# Interface changes in an antibody Fv against the Ada metal binding domain

Target, the metal binding domain of Ada from Bacteroidota: MIKHADIGSPSFTTSRKLKQMIDDQWVKYGGNAKLKIYGTLQCASGKRMKAMNRVFFSSEQEAVAHGFRPCGHCMRDAYLKWKTRKEIIPKP

Starting Fv, with heavy and light chains each numbered sequentially: VH: DVQLVESGGGLVQPGGSRKLSCAASGFTFSSYEMHWVRQAPEMGLEWVAYITGSEGKAYYGDTVKGRFTISRDNPKNTLFLQMTSLRSEDTAMYYCARIGKSGGYGTYAFDYWGQGTSVTVSS VL: NIMLTQSPSSLAVSAGERVTMSCKSTQSSLDMWNEKPVFAWYQQKPGQSPKLLIYWASTRASGVPDRFTGSGSGTDFTLTINSVQPEDLAVYYCHQRDADITFGGGTKLEIK

Folding the sequences together gives this model.
Amino acid sequence: MIKHADIGSPSFTTSRKLKQMIDDQWVKYGGNAKLKIYGTLQCASGKRMKAMNRVFFSSEQEAVAHGFRPCGHCMRDAYLKWKTRKEIIPKP
Amino acid sequence: DVQLVESGGGLVQPGGSRKLSCAASGFTFSSYEMHWVRQAPEMGLEWVAYITGSEGKAYYGDTVKGRFTISRDNPKNTLFLQMTSLRSEDTAMYYCARIGKSGGYGTYAFDYWGQGTSVTVSS
Amino acid sequence: NIMLTQSPSSLAVSAGERVTMSCKSTQSSLDMWNEKPVFAWYQQKPGQSPKLLIYWASTRASGVPDRFTGSGSGTDFTLTINSVQPEDLAVYYCHQRDADITFGGGTKLEIK
């Protein structure tokens, strides 16, 4: 889990560093550490999150391991699986 | 001006089929999530289905899953609802609705609605 | 499943009066990026389609008069009309969006 604040202070350099990490596939998901919700980087509301709550993950597995749930808006299929996982019988 | 115009409603027998259309104009149709919402006189508003703009992924309410299919033709700016195995409880006004944006980002609220098209399933 | 309960189911007031109506949700739904409730109010006048009044619980949609105010957070939301006008005769619906998409049963407002 990478905190946005740990990449650097708000600047063009920090934004460019984050874009490079995304382009290199080191960061694939974003999250809100206050709400414990993760979503896709393309989620339309992402630019409005407070930087102090913004975190990044390389995988869904990493996000889940930190106790994050999928966003119900941009990751509906993953969210529905998460919501009902106690009732799901494993498939081969 | 944003416009949504539904058509294709009418009287249908139980077990019958009907395809609704919604003609969209005044916006970049392919970039918007589109919904069908229905209103029975006694039930208020009920969400029916939606389809995403970019990936064309479709999702359905529990009462219509397996019987209805939402689709879109982006070149023709048209949203569709194919209804099959119609029941009397499907009798409603069917609205086409758009998810709005604020500052270029989705609000998940319906900012424009069509006038609706009426479907009556004879009992 | 997320349920929305609106109250009252109907009310009648005189023009110029202040009206308050309630919507309660069984679960909160927040936009993960701006942390605002994904919660809206719609007005439906007789014979018309619904019209968006309020989104994100308290943001007025374009062209909506200032007399309409949305408030609340968590699971408790309120629509207030500070000075009711004759043209406000309508049914008012609340709406929430997460994976579940649900509407309240409506509050019918009549003007005496």

All structures and binding effects here are computed, not measured.

## Light CDR3 and surrounding loops

Changing light aspartate 98 to glutamate is a predicted improvement for binding. Asp98 hydrogen-bonds to target Tyr79. Glu98 instead packs against target Tyr79 and Gly72, forms a salt bridge with Arg69, and hydrogen-bonds to His73 and the Gly72 backbone. Its extra methylene probably brings the carboxylate within reach of these partners. Light Gln27 also gains a hydrogen bond to target Tyr79. This design becomes the baseline.

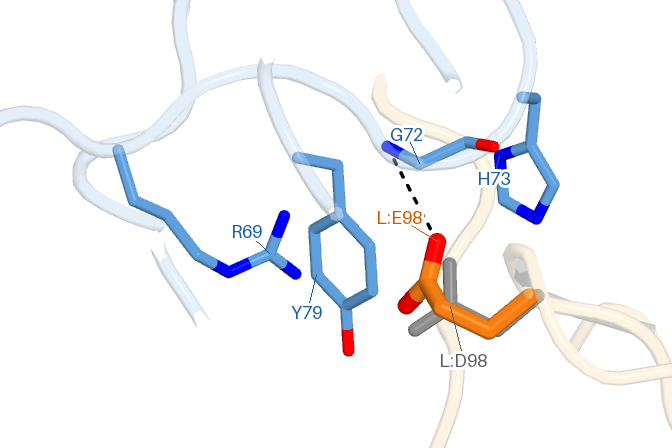
Light aspartate 98 (old, gray) to glutamate (new, orange), with target Arg69, Gly72, His73 and Tyr79 in blue. Each close-up shows one of several predicted models, with close polar atoms joined by dashes; the description keeps to bonds found in a majority of the models.

With light glutamine 27 to alanine and light asparagine 34 to aspartate, predicted affinity decreases sharply. Alanine cannot keep the hydrogen bond to target Tyr79, and aspartate adds charge where Asn34 meets target Arg48. No reliable binding pose emerges.

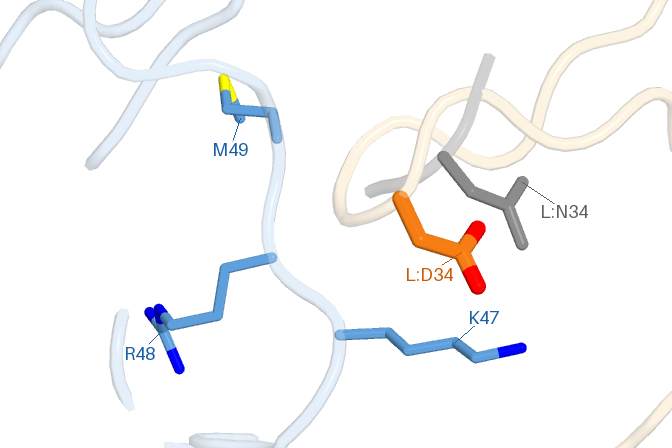
Light asparagine 34 to aspartate, with target Lys47, Arg48 and Met49.

A design combining heavy tyrosine 50 to arginine, light asparagine 34 to glutamine and light glutamate 98 to aspartate is expected to bind much less strongly. Its placement is uncertain, but it undoes the favorable extension at light 98 and may put a positive charge against target Arg76.

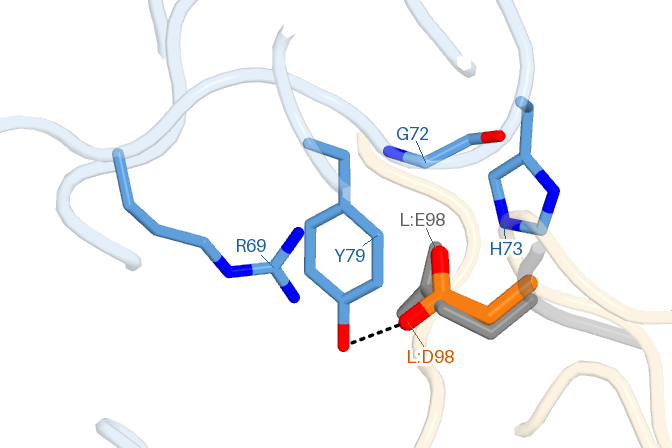
Light glutamate 98 to aspartate, with target Arg69, Gly72, His73 and Tyr79.

Heavy serine 102 to glycine with light glutamate 98 to aspartate amounts to a predicted setback. Ser102 only grazes target Arg48, and the new contacts are unresolved. The shorter acid is a likely contributor, given the earlier comparison at light 98.

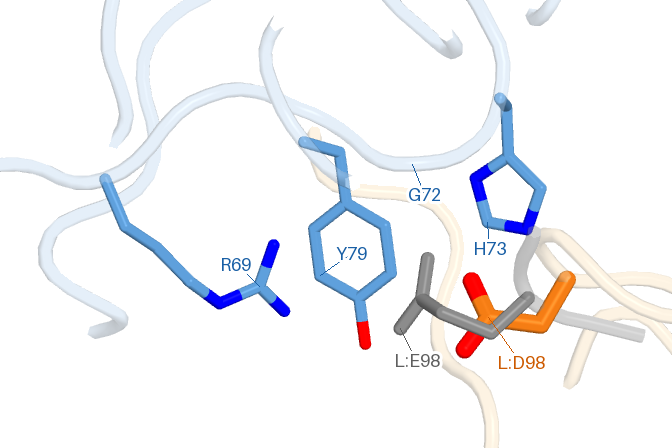
Light glutamate 98 to aspartate, near target Arg69, Gly72, His73 and Tyr79.

## Light CDR1 and the heavy loops

With light asparagine 34 to aspartate alone, the Fv is predicted to be an inferior binder. An acid might seem suited to nearby target Arg48, but no dependable pose explains the result. The loss is smaller than when light Gln27 is also replaced, suggesting that the glutamine contributes.

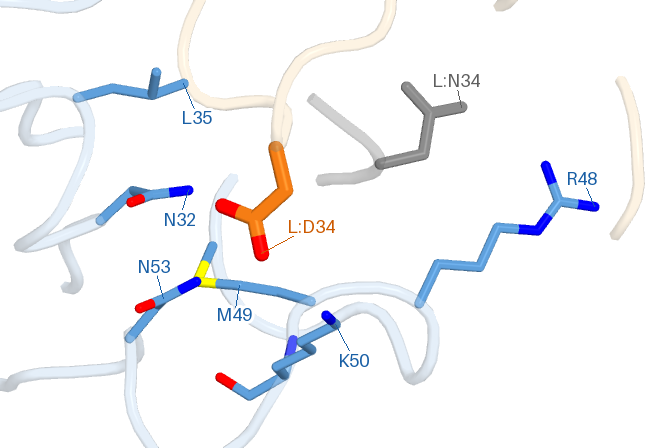
Light asparagine 34 to aspartate, laid onto the baseline pose, with target Asn32, Arg48 and Lys50.

Introduced together, light aspartate 31 to tyrosine and light tryptophan 33 to histidine are a large predicted setback. Asp31 only brushes target Leu35, whereas Trp33 lies along target residues 43 to 46 and hydrogen-bonds to the Cys43 and Met49 backbones. The design cannot be placed reliably, and either change could be responsible.

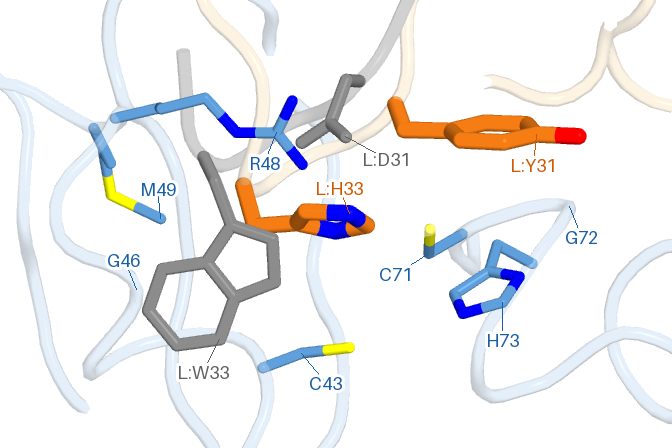
Light tryptophan 33 to histidine and aspartate 31 to tyrosine, with target Cys43, Gly46, Met49 and His73.

Changing light methionine 32 to leucine greatly decreases computed affinity. Met32 nestles among target Gly31, Ile37, Tyr38 and Cys71. Leucine yields no trustworthy pose. Since it is also hydrophobic, its shorter, branched shape may be what fits poorly.

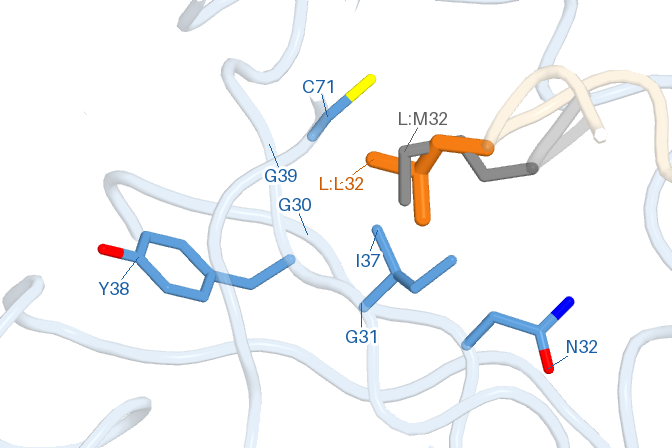
Light methionine 32 to leucine, with target Gly31, Ile37, Tyr38 and Cys71.

The design with heavy serine 102 to tyrosine, light methionine 32 to phenylalanine and light tryptophan 33 to valine is predicted to bind more strongly. Phe32 keeps methionine's partners and adds target Gly39, Cys43, Ala44 and Met49. Val33 rests against target Arg48 and Met49, while Tyr102 only skims Arg48. The phenyl ring plausibly fills some space that tryptophan vacates, although no single change can be credited. All three enter the baseline.

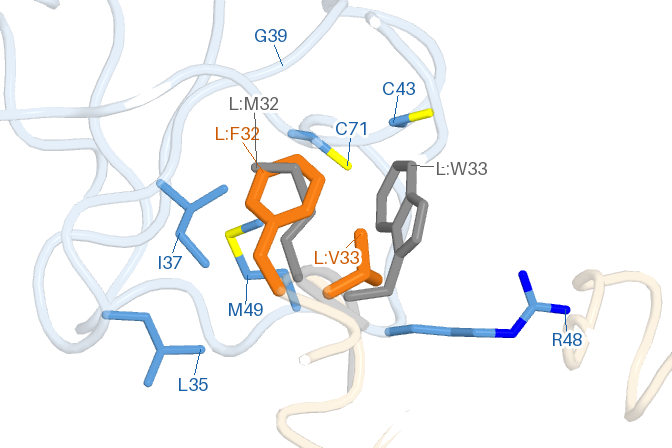
Light methionine 32 to phenylalanine and tryptophan 33 to valine, with target Ile37, Cys43, Arg48, Met49 and Cys71.

For heavy tyrosine 59 to tryptophan with heavy tyrosine 105 to arginine, the computed result is an improvement. Trp59 keeps the contact with target Arg76, perhaps offering its charged group a broader aromatic face. Arg105 gives up packing against target Arg48 and scarcely reaches Cys43, while light Asp100 gains a salt bridge to target Lys83. The two changes' effects cannot be separated, and both join the baseline.

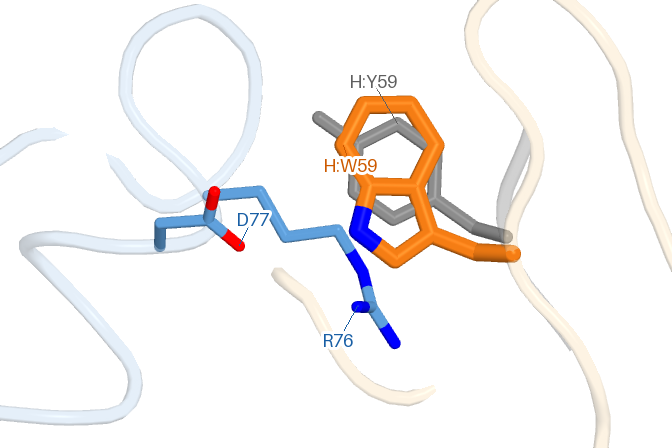
Heavy tyrosine 59 to tryptophan, with target Arg76 and Asp77.

With light phenylalanine 39 to leucine installed, the Fv is modelled as an inferior binder. Neither residue contacts the target steadily, but light Val38 loses its packing against target His73. Phe39 may therefore support the loop's shape.

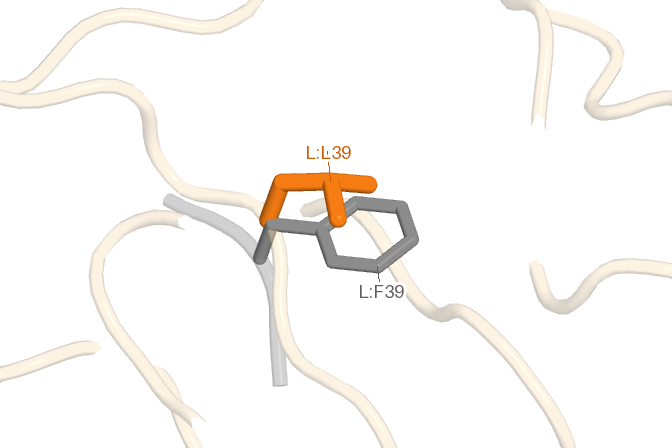
Light phenylalanine 39 to leucine, with no target residue close enough to draw.

Changing light glutamate 35 to arginine is a major setback for predicted binding. Glu35 forms a salt bridge with target Lys34 and hydrogen-bonds to Asn32 and Asn53. Reversing the charge probably replaces attraction with repulsion, although the new pose is uncertain.

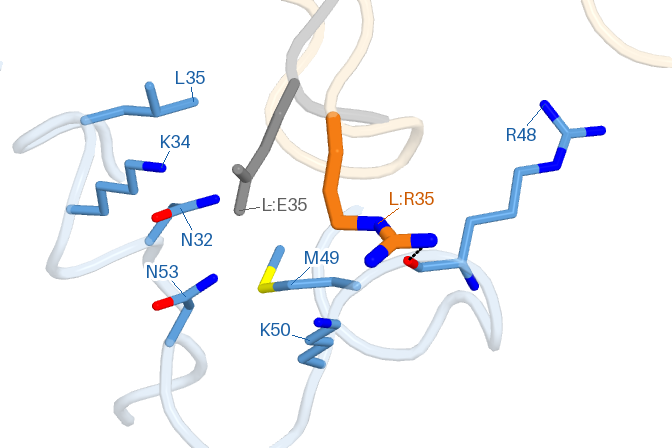
Light glutamate 35 to arginine, with target Asn32, Lys34 and Asn53.

## Around target His73 and the adjoining helix

Predicted affinity decreases on changing light valine 38 to leucine. Both residues pack against target His73, but light Ala99 loses contact with target Leu80. The larger side chain may shift the Fv, and new heavy-chain contacts with target Arg48 apparently do not compensate.

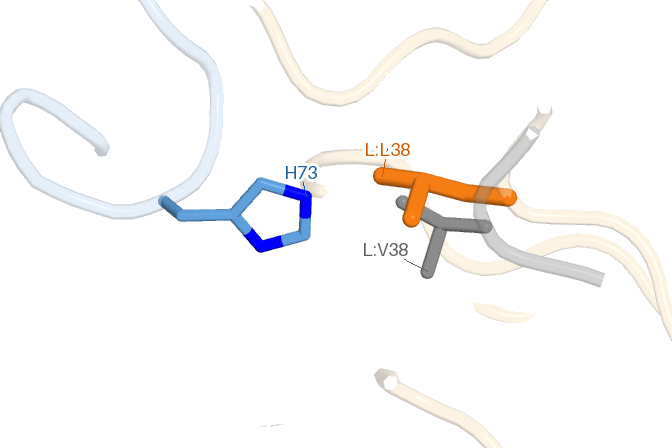
Light valine 38 to leucine, with target His73.

The design with heavy lysine 57 to arginine and light glutamate 98 to threonine is expected to bind far less strongly. Arg57 gains a salt bridge to target Asp77, but Thr98 loses the one to Arg69 and the hydrogen bond to Gly72. This fits a need for a long acid at light 98, without isolating it.

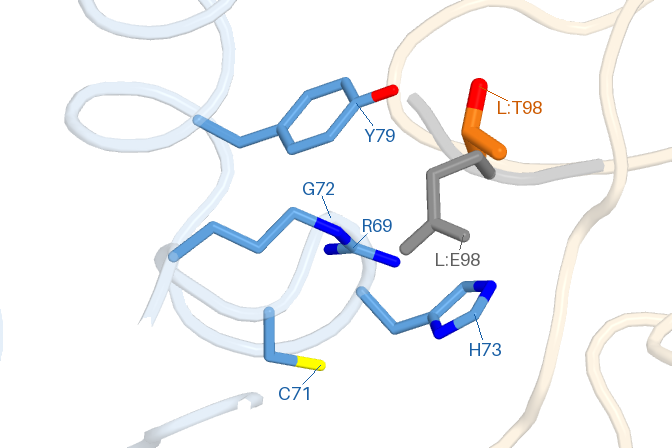
Light glutamate 98 to threonine, with target Arg69, Gly72, His73 and Tyr79.

Light arginine 97 to threonine with light alanine 99 to valine amounts to a modelled setback. Position 97 loses its backbone hydrogen bond to target His73. Val99 keeps its backbone bond to target Arg76 but no longer packs against Arg76 or Leu80, suggesting that the loop sits differently.

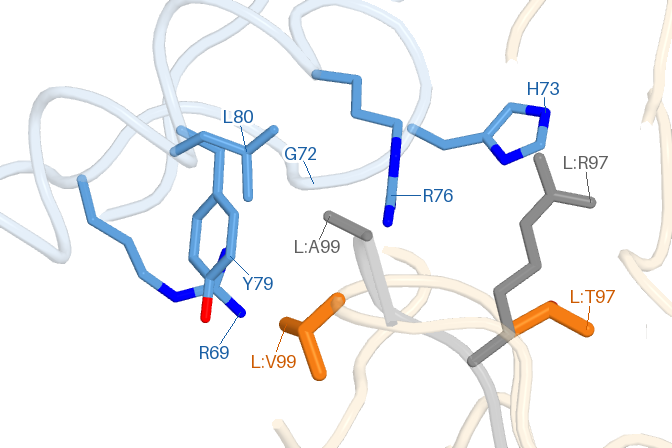
Light alanine 99 to valine and arginine 97 to threonine, with target His73, Arg76, Tyr79 and Leu80.

With heavy tyrosine 102 to threonine, light valine 38 to leucine and light arginine 97 to threonine, the Fv is predicted to be a far poorer binder. Tyr102 packs against target Arg48 in the current baseline, and threonine loses that contact. The backbone bond from light 97 to target His73 also disappears, so several losses may accumulate.

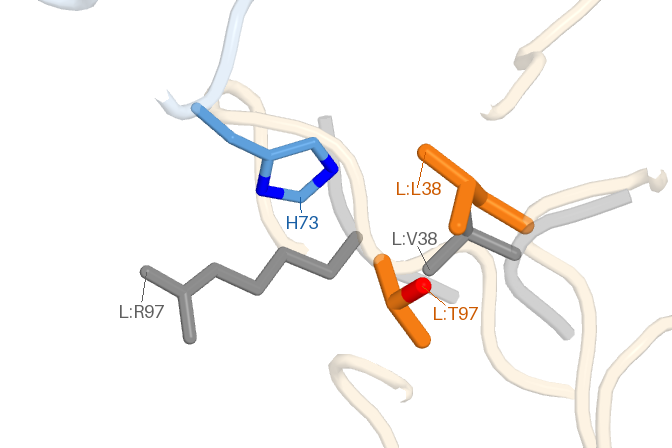
Light valine 38 to leucine and arginine 97 to threonine, with target His73.

Introduced alone, light alanine 99 to valine is a large predicted setback. Valine retains the contacts with target Arg76, Tyr79 and Leu80, so these do not explain the result. Crowding against the helix is one possibility.

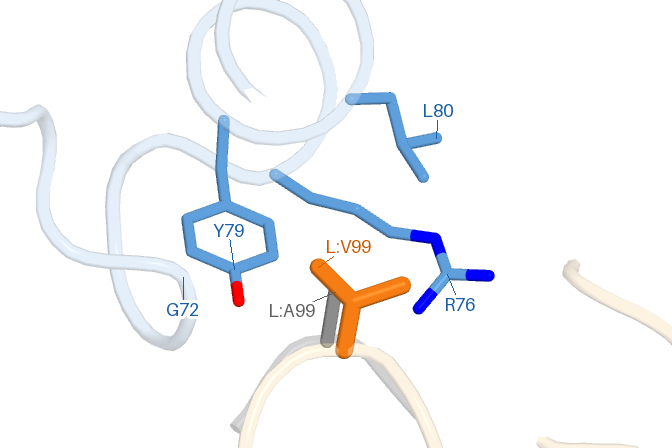
Light alanine 99 to valine, with target Gly72, Arg76, Tyr79 and Leu80.

On its own, light arginine 97 to threonine decreases computed affinity. The backbone bond to target His73 is lost, as is light Val38's packing there, although heavy Glu33 gains a hydrogen bond to that histidine. The side chain may matter by positioning the loop's backbone.

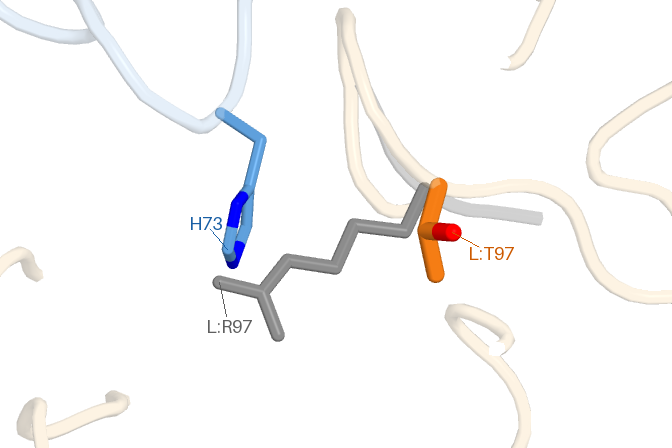
Light arginine 97 to threonine, with target His73.

A design combining light asparagine 34 to tyrosine, light arginine 97 to threonine and light alanine 99 to valine is predicted to bind less strongly. Tyr34 packs against target Arg48, but light 97 and 99 lose target His73 and Leu80, respectively. Val99 again costs less alongside Thr97 than alone, perhaps because a shifted loop accommodates it more easily.

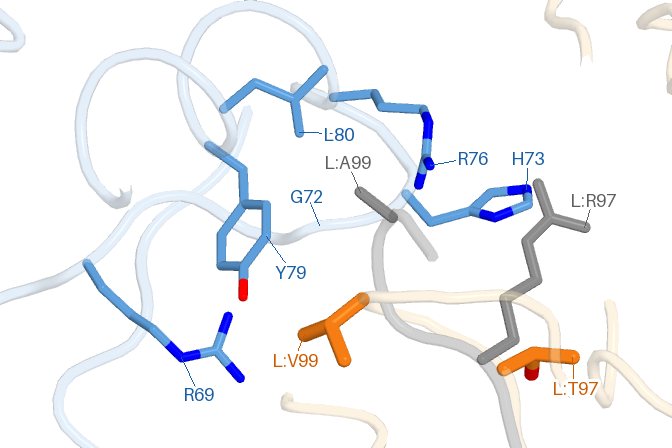
Light alanine 99 to valine and arginine 97 to threonine, near target His73, Arg76, Tyr79 and Leu80.

## The whole interface

The best design carries heavy Trp59, Tyr102 and Arg105 with light Phe32, Val33 and Glu98. Its predicted binding is far better than that of the starting Fv, and its interface is modelled with moderate confidence.

Its sequence is: VH: DVQLVESGGGLVQPGGSRKLSCAASGFTFSSYEMHWVRQAPEMGLEWVAYITGSEGKAWYGDTVKGRFTISRDNPKNTLFLQMTSLRSEDTAMYYCARIGKYGGRGTYAFDYWGQGTSVTVSS VL: NIMLTQSPSSLAVSAGERVTMSCKSTQSSLDFVNEKPVFAWYQQKPGQSPKLLIYWASTRASGVPDRFTGSGSGTDFTLTINSVQPEDLAVYYCHQREADITFGGGTKLEIK

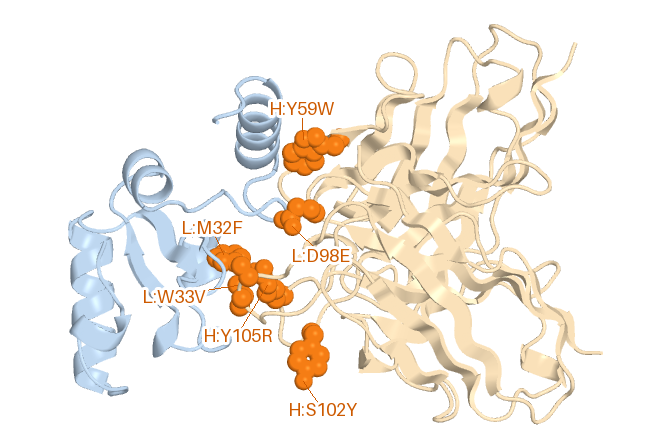
The final complex, with the target pale blue, the binder pale orange and the changed side chains as orange spheres.

The predictions favor an interface carried mainly by light CDR1 and CDR3. In CDR1, they favor aromatic Phe32 against target Ile37, Tyr38 and Cys71, paired with a small hydrophobic residue at light 33. An acid at light 35 suits target Lys34, and compact light Val38 suits target His73. In CDR3, they favor arginine at light 97, glutamate at 98 to reach target Arg69, and alanine at 99 against the helix. Aromatic residues at heavy 59 and 102 meet target Arg76 and Arg48, though their support comes only from combined changes.

The predictions argue against shortening the acid at light 98, reversing the charge at light 35 or adding an acid at light 34. They also disfavor threonine at light 97, valine at light 99 and leucine at light 32, 38 or 39. On this surface, keeping a residue hydrophobic appears insufficient unless its shape also fits.